How do you cover a surface crowded with arginines when greasy side chains and an occasional acid lie among them? Charges need partners or water, while nonpolar patches favor burial, and a binder has to accommodate both. The target here is an NADPH-dependent FMN reductase-like domain-containing protein, and the binder is a 91-residue minibinder. All structures and outcomes below are computed, not measured.

Target sequence: MKVLAIQTSANDDGLTARCAQTALEGAQSAGAEIELVHLNQLNIKHCQACERGWGICRTENRCIIDDDDFEPLRQKMNAADGLVFASPSYFQDISESARRFLDRLRRCEARRKDGSPLGDKPIIGIGAAGGSGAGAANTSLTLEMYFRRIGLKIADLFPITRFNADYKLKAIHEAGRRLIAK

Starting binder: SVFEAQLAQVDGLMNGFDVEMLIEDAVDNAEEALKAAGGKSKSLKKFIKDLKDLGFKVHQAIRQGQLKNRRLLEEFKAELKQVLRDFLASN

Structure prediction before any mutation:
Amino acid sequence: MKVLAIQTSANDDGLTARCAQTALEGAQSAGAEIELVHLNQLNIKHCQACERGWGICRTENRCIIDDDDFEPLRQKMNAADGLVFASPSYFQDISESARRFLDRLRRCEARRKDGSPLGDKPIIGIGAAGGSGAGAANTSLTLEMYFRRIGLKIADLFPITRFNADYKLKAIHEAGRRLIAK
Amino acid sequence: SVFEAQLAQVDGLMNGFDVEMLIEDAVDNAEEALKAAGGKSKSLKKFIKDLKDLGFKVHQAIRQGQLKNRRLLEEFKAELKQVLRDFLASN
């Protein structure tokens, strides 16, 4: 079984990335194959709101932009048995790169007649506030809104700061361990 | 009607993402209604156009980092209520 984590901070060594890796270590301890994707190393273009938002993404369940890393990443998500998605808190919101990806993803997935391949897939959401600690909860709630629109099964949500990371990372590891067991 | 239920939900929307999602759901419902009317309802066609135009404004605001802008949120909610009310008054 495979667990994919996507971390969306520009800092590949920061709190956000550490949270994602910790969840993966939990999953690996339960026998999962694991993969970490650093979203900001990928070329993912903005949603263009084709046809004012009513383009082929809604009728063909694919984005018309097919010359970047969006579709290969979406296919990795489809192939995974469990997911982890971690965003830093930027002004109490998800990162710009996370928004780019999730906007295109929800447009492809949210309105499928036959359901999304992502439906019922368990996901851990992580909202990380490494600086002042502000915004972790709001970031986590923004992730929840996207996950529910896409149809993912939310296994857990973790607002986390540098002030509570020592015990929250233990909980994140345990959530990762349980992610594919059930 | 489904549109009356959606109108009742507008005041409770907390951010631009929820507004955009309600608009998208309203367009879907209106397009199904237009299909059932054989594609010939002027009021449904106007309603769909007005919803799509508003949805595009909301999308642009979200893309520009305005997801949590309270003033803009209230303006979008007011516009959405007016679009829904105008349609309901014509039907």

The binder's helix 2 faces the target's R106, R107, R111 and R149, with W54, M145 and Y146 alongside. Its helix 3 runs along the target loop holding C47, A49 and R52. Every swap is in the binder, and each trial is compared with the reference, the best design up to that point.

## Trial 1: K68V

K68V binding outlook: likely neutral. This loop lysine hydrogen-bonds to the target's T142, whereas valine only grazes the target's F91 and Q92. The bond seems dispensable, though new contacts from the binder's R63 and L67 may compensate. The reference keeps lysine.

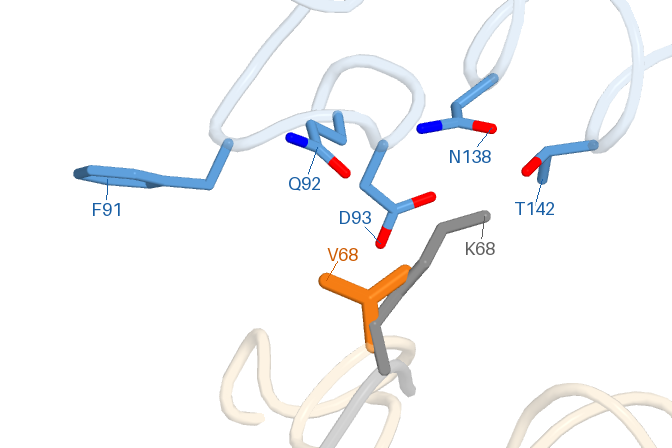
K68V near the target's F91, Q92 and T142, with the old side chain gray, the new one orange and target residues blue. Here and below, any dashes link polar atoms that lie close in one sampled model; the description keeps to bonds found in a majority of the models.

## Trial 2: K52Q

When K52Q is introduced, the predicted complex is about as tight as before. Lysine in helix 3 lies against the target's W54. Glutamine does too, and adds a backbone hydrogen bond. Both have methylene groups to rest on the ring, so the charge may matter little. The swap is not kept.

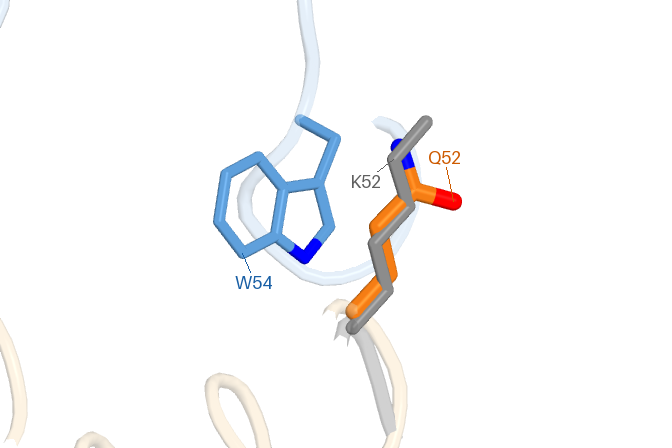
K52Q beside the target's W54.

## Trial 3: D18S/E20V

Here's my read on D18S/E20V: probably no real difference in predicted affinity. In helix 2, serine sits closer to the target's M145 than aspartate did. Valine gives up E20's salt bridges to the target's R106 and R107, but also removes a negative charge near the target's D103. These effects may cancel, and neither swap is kept.

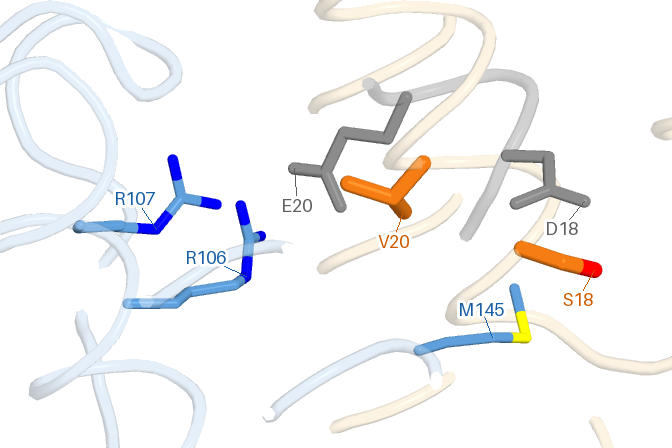
D18S/E20V with the target's R106, R107 and M145.

## Trial 4: R63L

The R63L change is predicted to help binding. Arginine in helix 3 only brushes the target's H46 and C47, while leucine settles against C47. Elsewhere, the binder's I23 and K52 gain contacts with the target's W54, though F17 and F56 each lose a contact. A nonpolar side chain plausibly suits the cysteine, and it removes a positive charge facing an arginine-rich site. This becomes the reference.

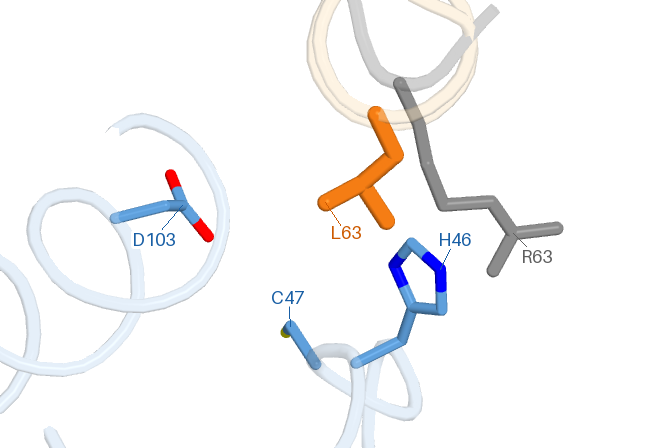
R63L with the target's H46, C47 and D103.

## Trial 5: L67Q

L67Q binding outlook: likely negative. The loop leucine lightly touches the target's D93, T142 and M145, and glutamine forms a hydrogen bond to D93. A new bond need not be a gain, since both partners must shed water to make it. Loose nonpolar cover may be worth more here, and leucine stays.

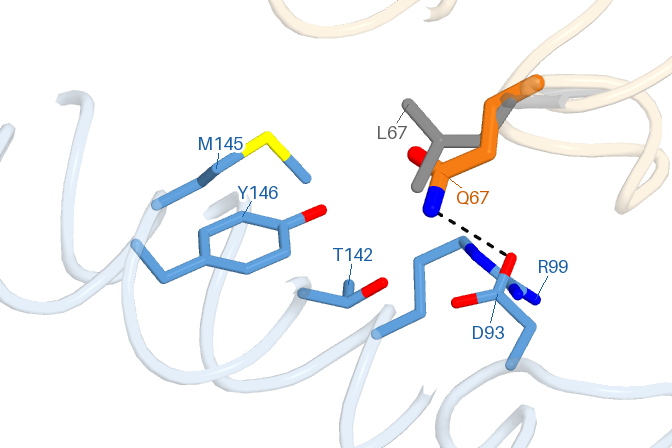
L67Q among the target's D93, T142 and M145.

## Trial 6: F17P

When F17P is introduced, the modelled complex is weaker. Phenylalanine in helix 2 spans the target's M145, Y146 and R149, but proline reaches only M145. The binder's neighboring loops also lose contacts through N15 and K68. Losing the broad ring probably costs surface, and proline may disturb the helix too. F17 stays.

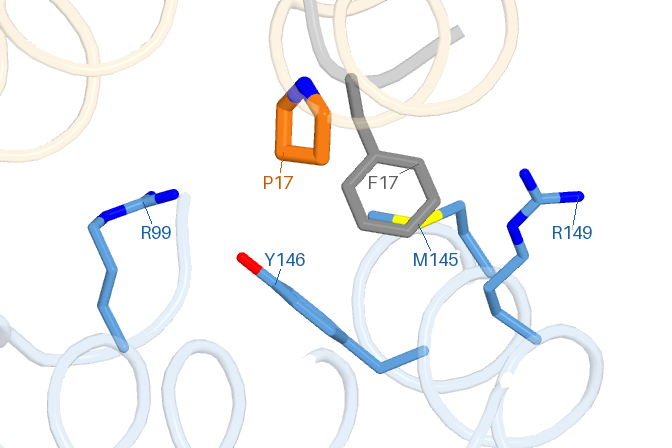
F17P facing the target's M145, Y146 and R149.

## Trial 7: F56Q

Here's my read on F56Q: probably a loss in predicted affinity. Both side chains lie against the target's R52 from helix 3, but only phenylalanine offers an aromatic face, a likely better partner for arginine. The binder also loses I23's contact and K52's backbone bond with the target's W54. The swap is dropped.

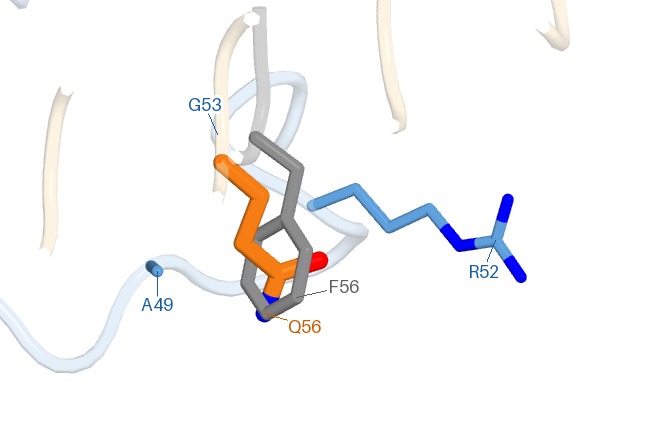
F56Q beside the target's A49, R52 and G53.

## Trial 8: E20V

The E20V change is predicted to hurt binding. Valine trades the salt bridges to the target's R106 and R107 for glancing contact. The binder also moves, and its F17 leaves the target's M145 and Y146 for R99 and D103. Trial 3 tolerated this valine, but alongside D18S and on an earlier reference, so context appears to matter. E20 stays.

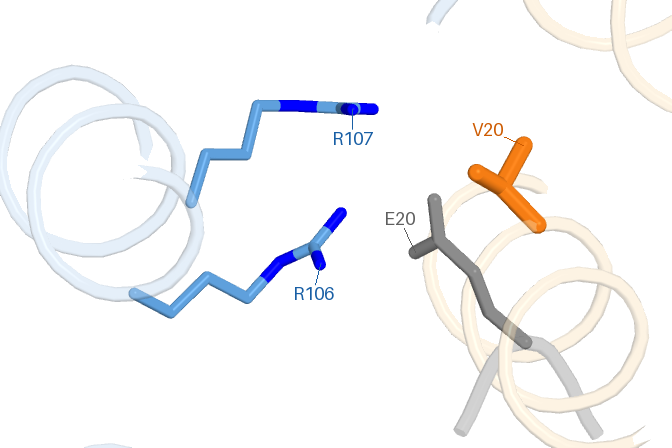
E20V near the target's R106 and R107.

## Trial 9: K52V

K52V binding outlook: likely negative. Valine still touches the target's W54, but the backbone hydrogen bond disappears, as does the binder's I23 contact with that ring. Glutamine was tolerated earlier, so valine's short, branched shape is a likelier cause than the missing charge. The reference is unchanged.

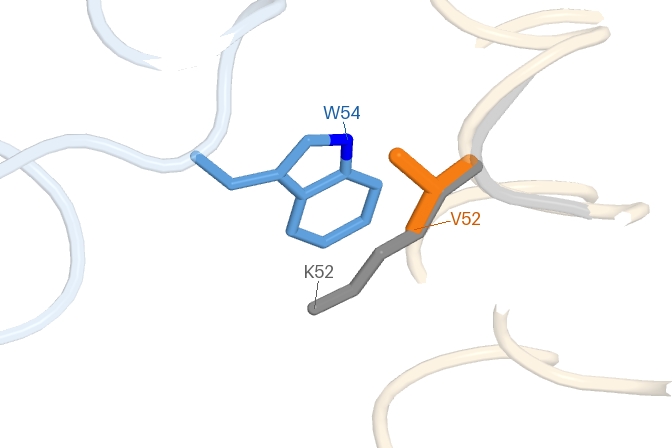
K52V beside the target's W54.

## Trial 10: I62Q

When I62Q is introduced, the computed complex is weaker. Isoleucine in helix 3 skims the target's R99 and Y146, and glutamine skims only R99. The binder's K52 and K68 also lose hydrogen bonds to the target. So small a direct change explains little, but isoleucine may help hold the nearby structure in place. It stays.

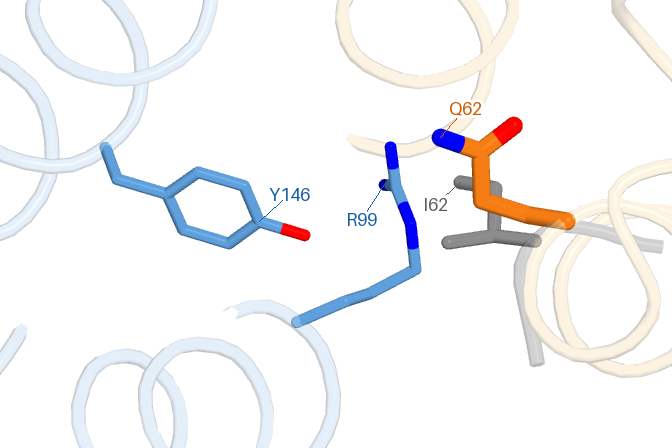
I62Q near the target's R99 and Y146.

## Trial 11: E20A

Here's my read on E20A: probably no real difference in predicted affinity. Alanine loses both salt bridges and makes no lasting target contact, while the binder's F17 regains the target's R106. Lost bridges alone therefore seem unable to explain trial 8. Their benefit may be offset by repulsion from the target's D103, and alanine suits a helix better than valine does. The reference keeps E20.

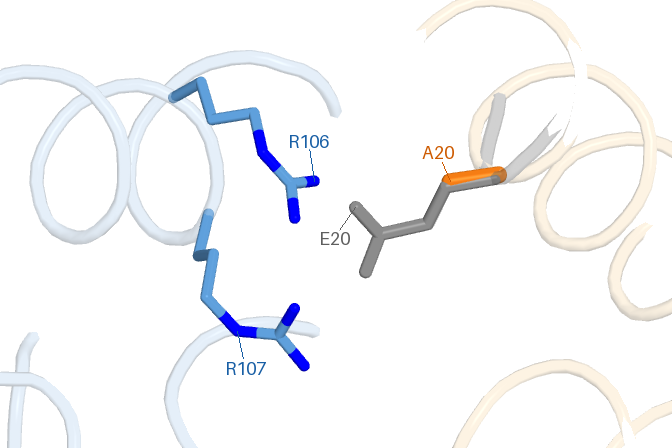
E20A near the target's R106 and R107.

## Trial 12: E32K/Q64R

The E32K/Q64R change is predicted to help binding. Position 32 in helix 2 has no persistent target contact before or after. Position 64 in helix 3 goes from none to a faint touch on the target's R99. The contacts do not explain the gain, and neither swap can be credited alone. Both enter the reference.

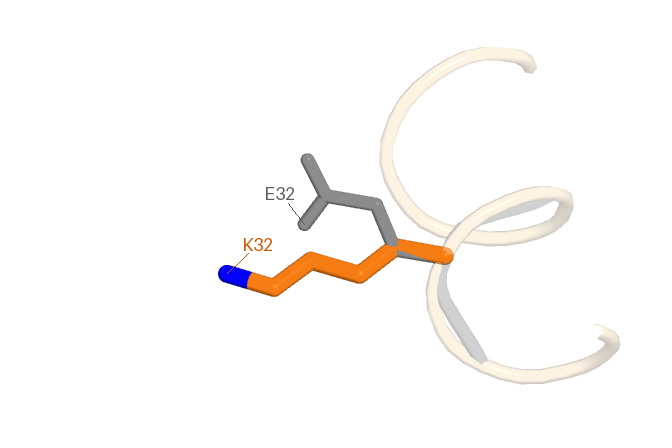
E32K, with the old binder laid onto the new pose and no target residue close enough to draw.

## Trial 13: M21E

M21E binding outlook: likely positive. Methionine in helix 2 merely rests against the target's R149, whereas glutamate forms a salt bridge with it. A side chain of similar reach now complements the arginine's charge, which probably accounts for the gain. E21 joins the reference.

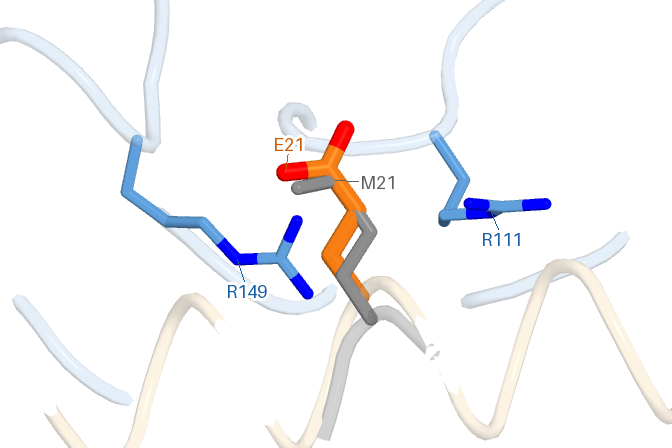
M21E with the target's R111 and R149.

## Trial 14: L63W/G65R

When L63W/G65R is introduced, the predicted complex is weaker. Tryptophan gives up leucine's contacts with the target's C47 and D103 and makes a backbone hydrogen bond to the target's R99. Arginine, replacing a loop glycine with only faint contacts, pairs with the target's E96 but presses against the positive R99. Bulk, repulsion or lost loop flexibility could each be responsible. Both swaps are dropped.

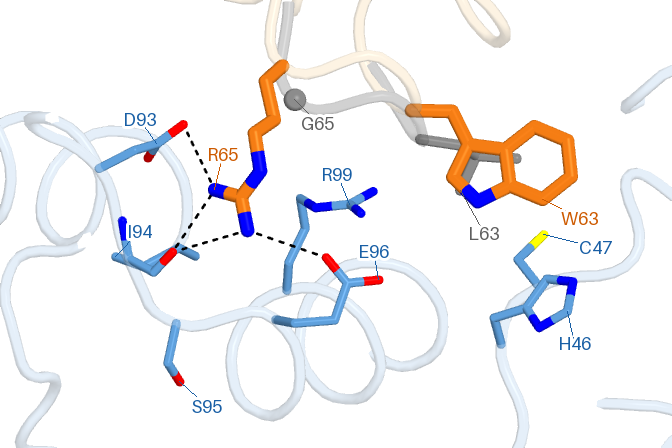
L63W/G65R with the target's C47, E96 and R99.

## Trial 15: K52Y/I62Q

Here's my read on K52Y/I62Q: probably a loss in predicted affinity. Tyrosine preserves lysine's contact and backbone bond with the target's W54, and glutamine touches the target's R106 as isoleucine now does. The contacts offer no explanation. I62Q was unfavorable alone, making it the likelier cause, though tyrosine is not cleared. Neither is kept.

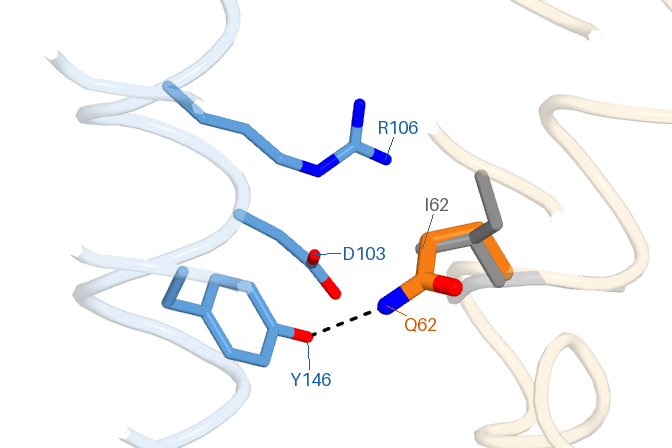
I62Q with the target's D103, R106 and Y146.

## Trial 16: K68R

The K68R change is predicted to be neutral for binding. Arginine keeps lysine's hydrogen bond to the target's T142 and its contact with M145, while a second bond moves from the target's N138 backbone to that of Q92. Together with trial 1, this suggests a tolerant position. Lysine stays.

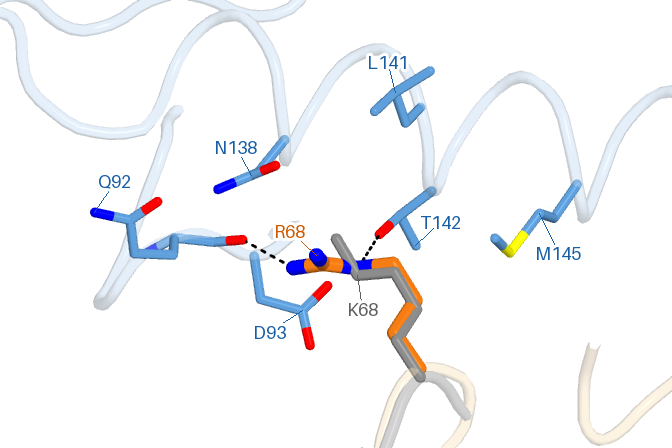
K68R among the target's Q92, N138, T142 and M145.

## Trial 17: F17W/K52N

F17W/K52N binding outlook: likely negative. Tryptophan touches the same target residues as phenylalanine: R106, M145, Y146 and R149. Asparagine hydrogen-bonds to the target's W54 but no longer lies against it, and the binder's I23 loses that ring too. Salt bridges along helix 2 also rearrange. Poorer cover of W54 would echo K52V, but the larger ring at 17 may contribute. Both are dropped.

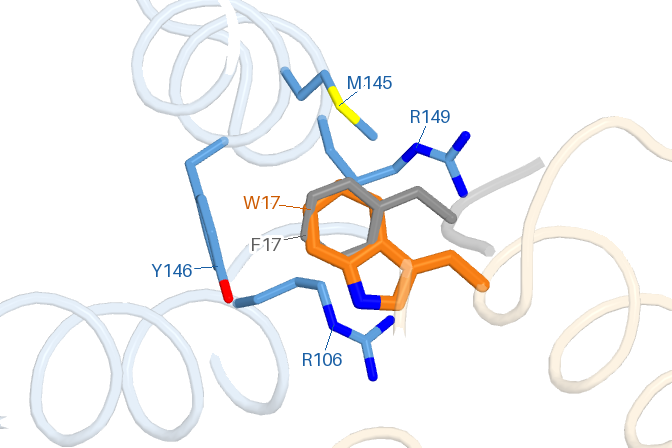
F17W with the target's R106, M145, Y146 and R149.

## What the predictions favor

The best design is the reference from trial 13, carrying M21E/E32K/R63L/Q64R. Its interface is modelled with confidence, and its predicted binding is far better than that of the starting binder.

Final binder: SVFEAQLAQVDGLMNGFDVEELIEDAVDNAEKALKAAGGKSKSLKKFIKDLKDLGFKVHQAILRGQLKNRRLLEEFKAELKQVLRDFLASN

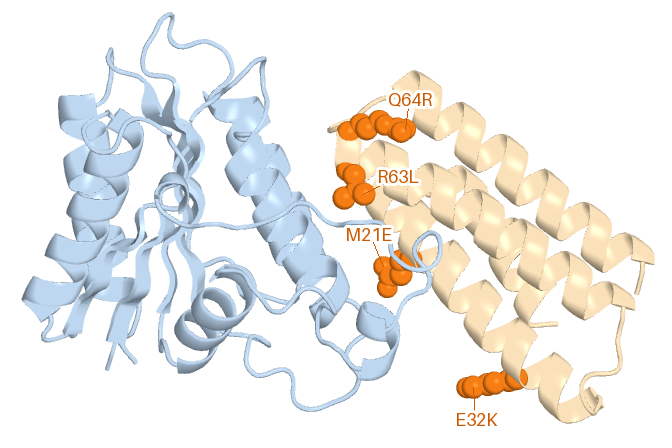
The final complex, with the target pale blue, the binder pale orange and side chains that differ from the start as orange spheres.

The predictions favor an acidic face on the binder's helix 2. Glutamate at 21 pairs with the target's R149, while E24, D25 and D28, never varied here, bridge to arginines including R111. The binder's E20 is more dispensable, since alanine is tolerated.

Around these charges, the models favor nonpolar cover. The binder's F17 spans the target's M145 and Y146, F56 meets the target's R52, and L63 meets the target's C47, with I62 and L67 adding support. The target's W54 is covered by the binder's I23, V27 and a long side chain at 52, where lysine or glutamine serves. Binder position 68 is permissive, and K32 and R64 are supported only as a pair.

The changes to avoid, by these predictions, are proline at 17, valine at 52, valine alone at 20, and glutamine at 56, 62 or 67. An extra hydrogen bond is a poor reason to give up a nonpolar contact at this site.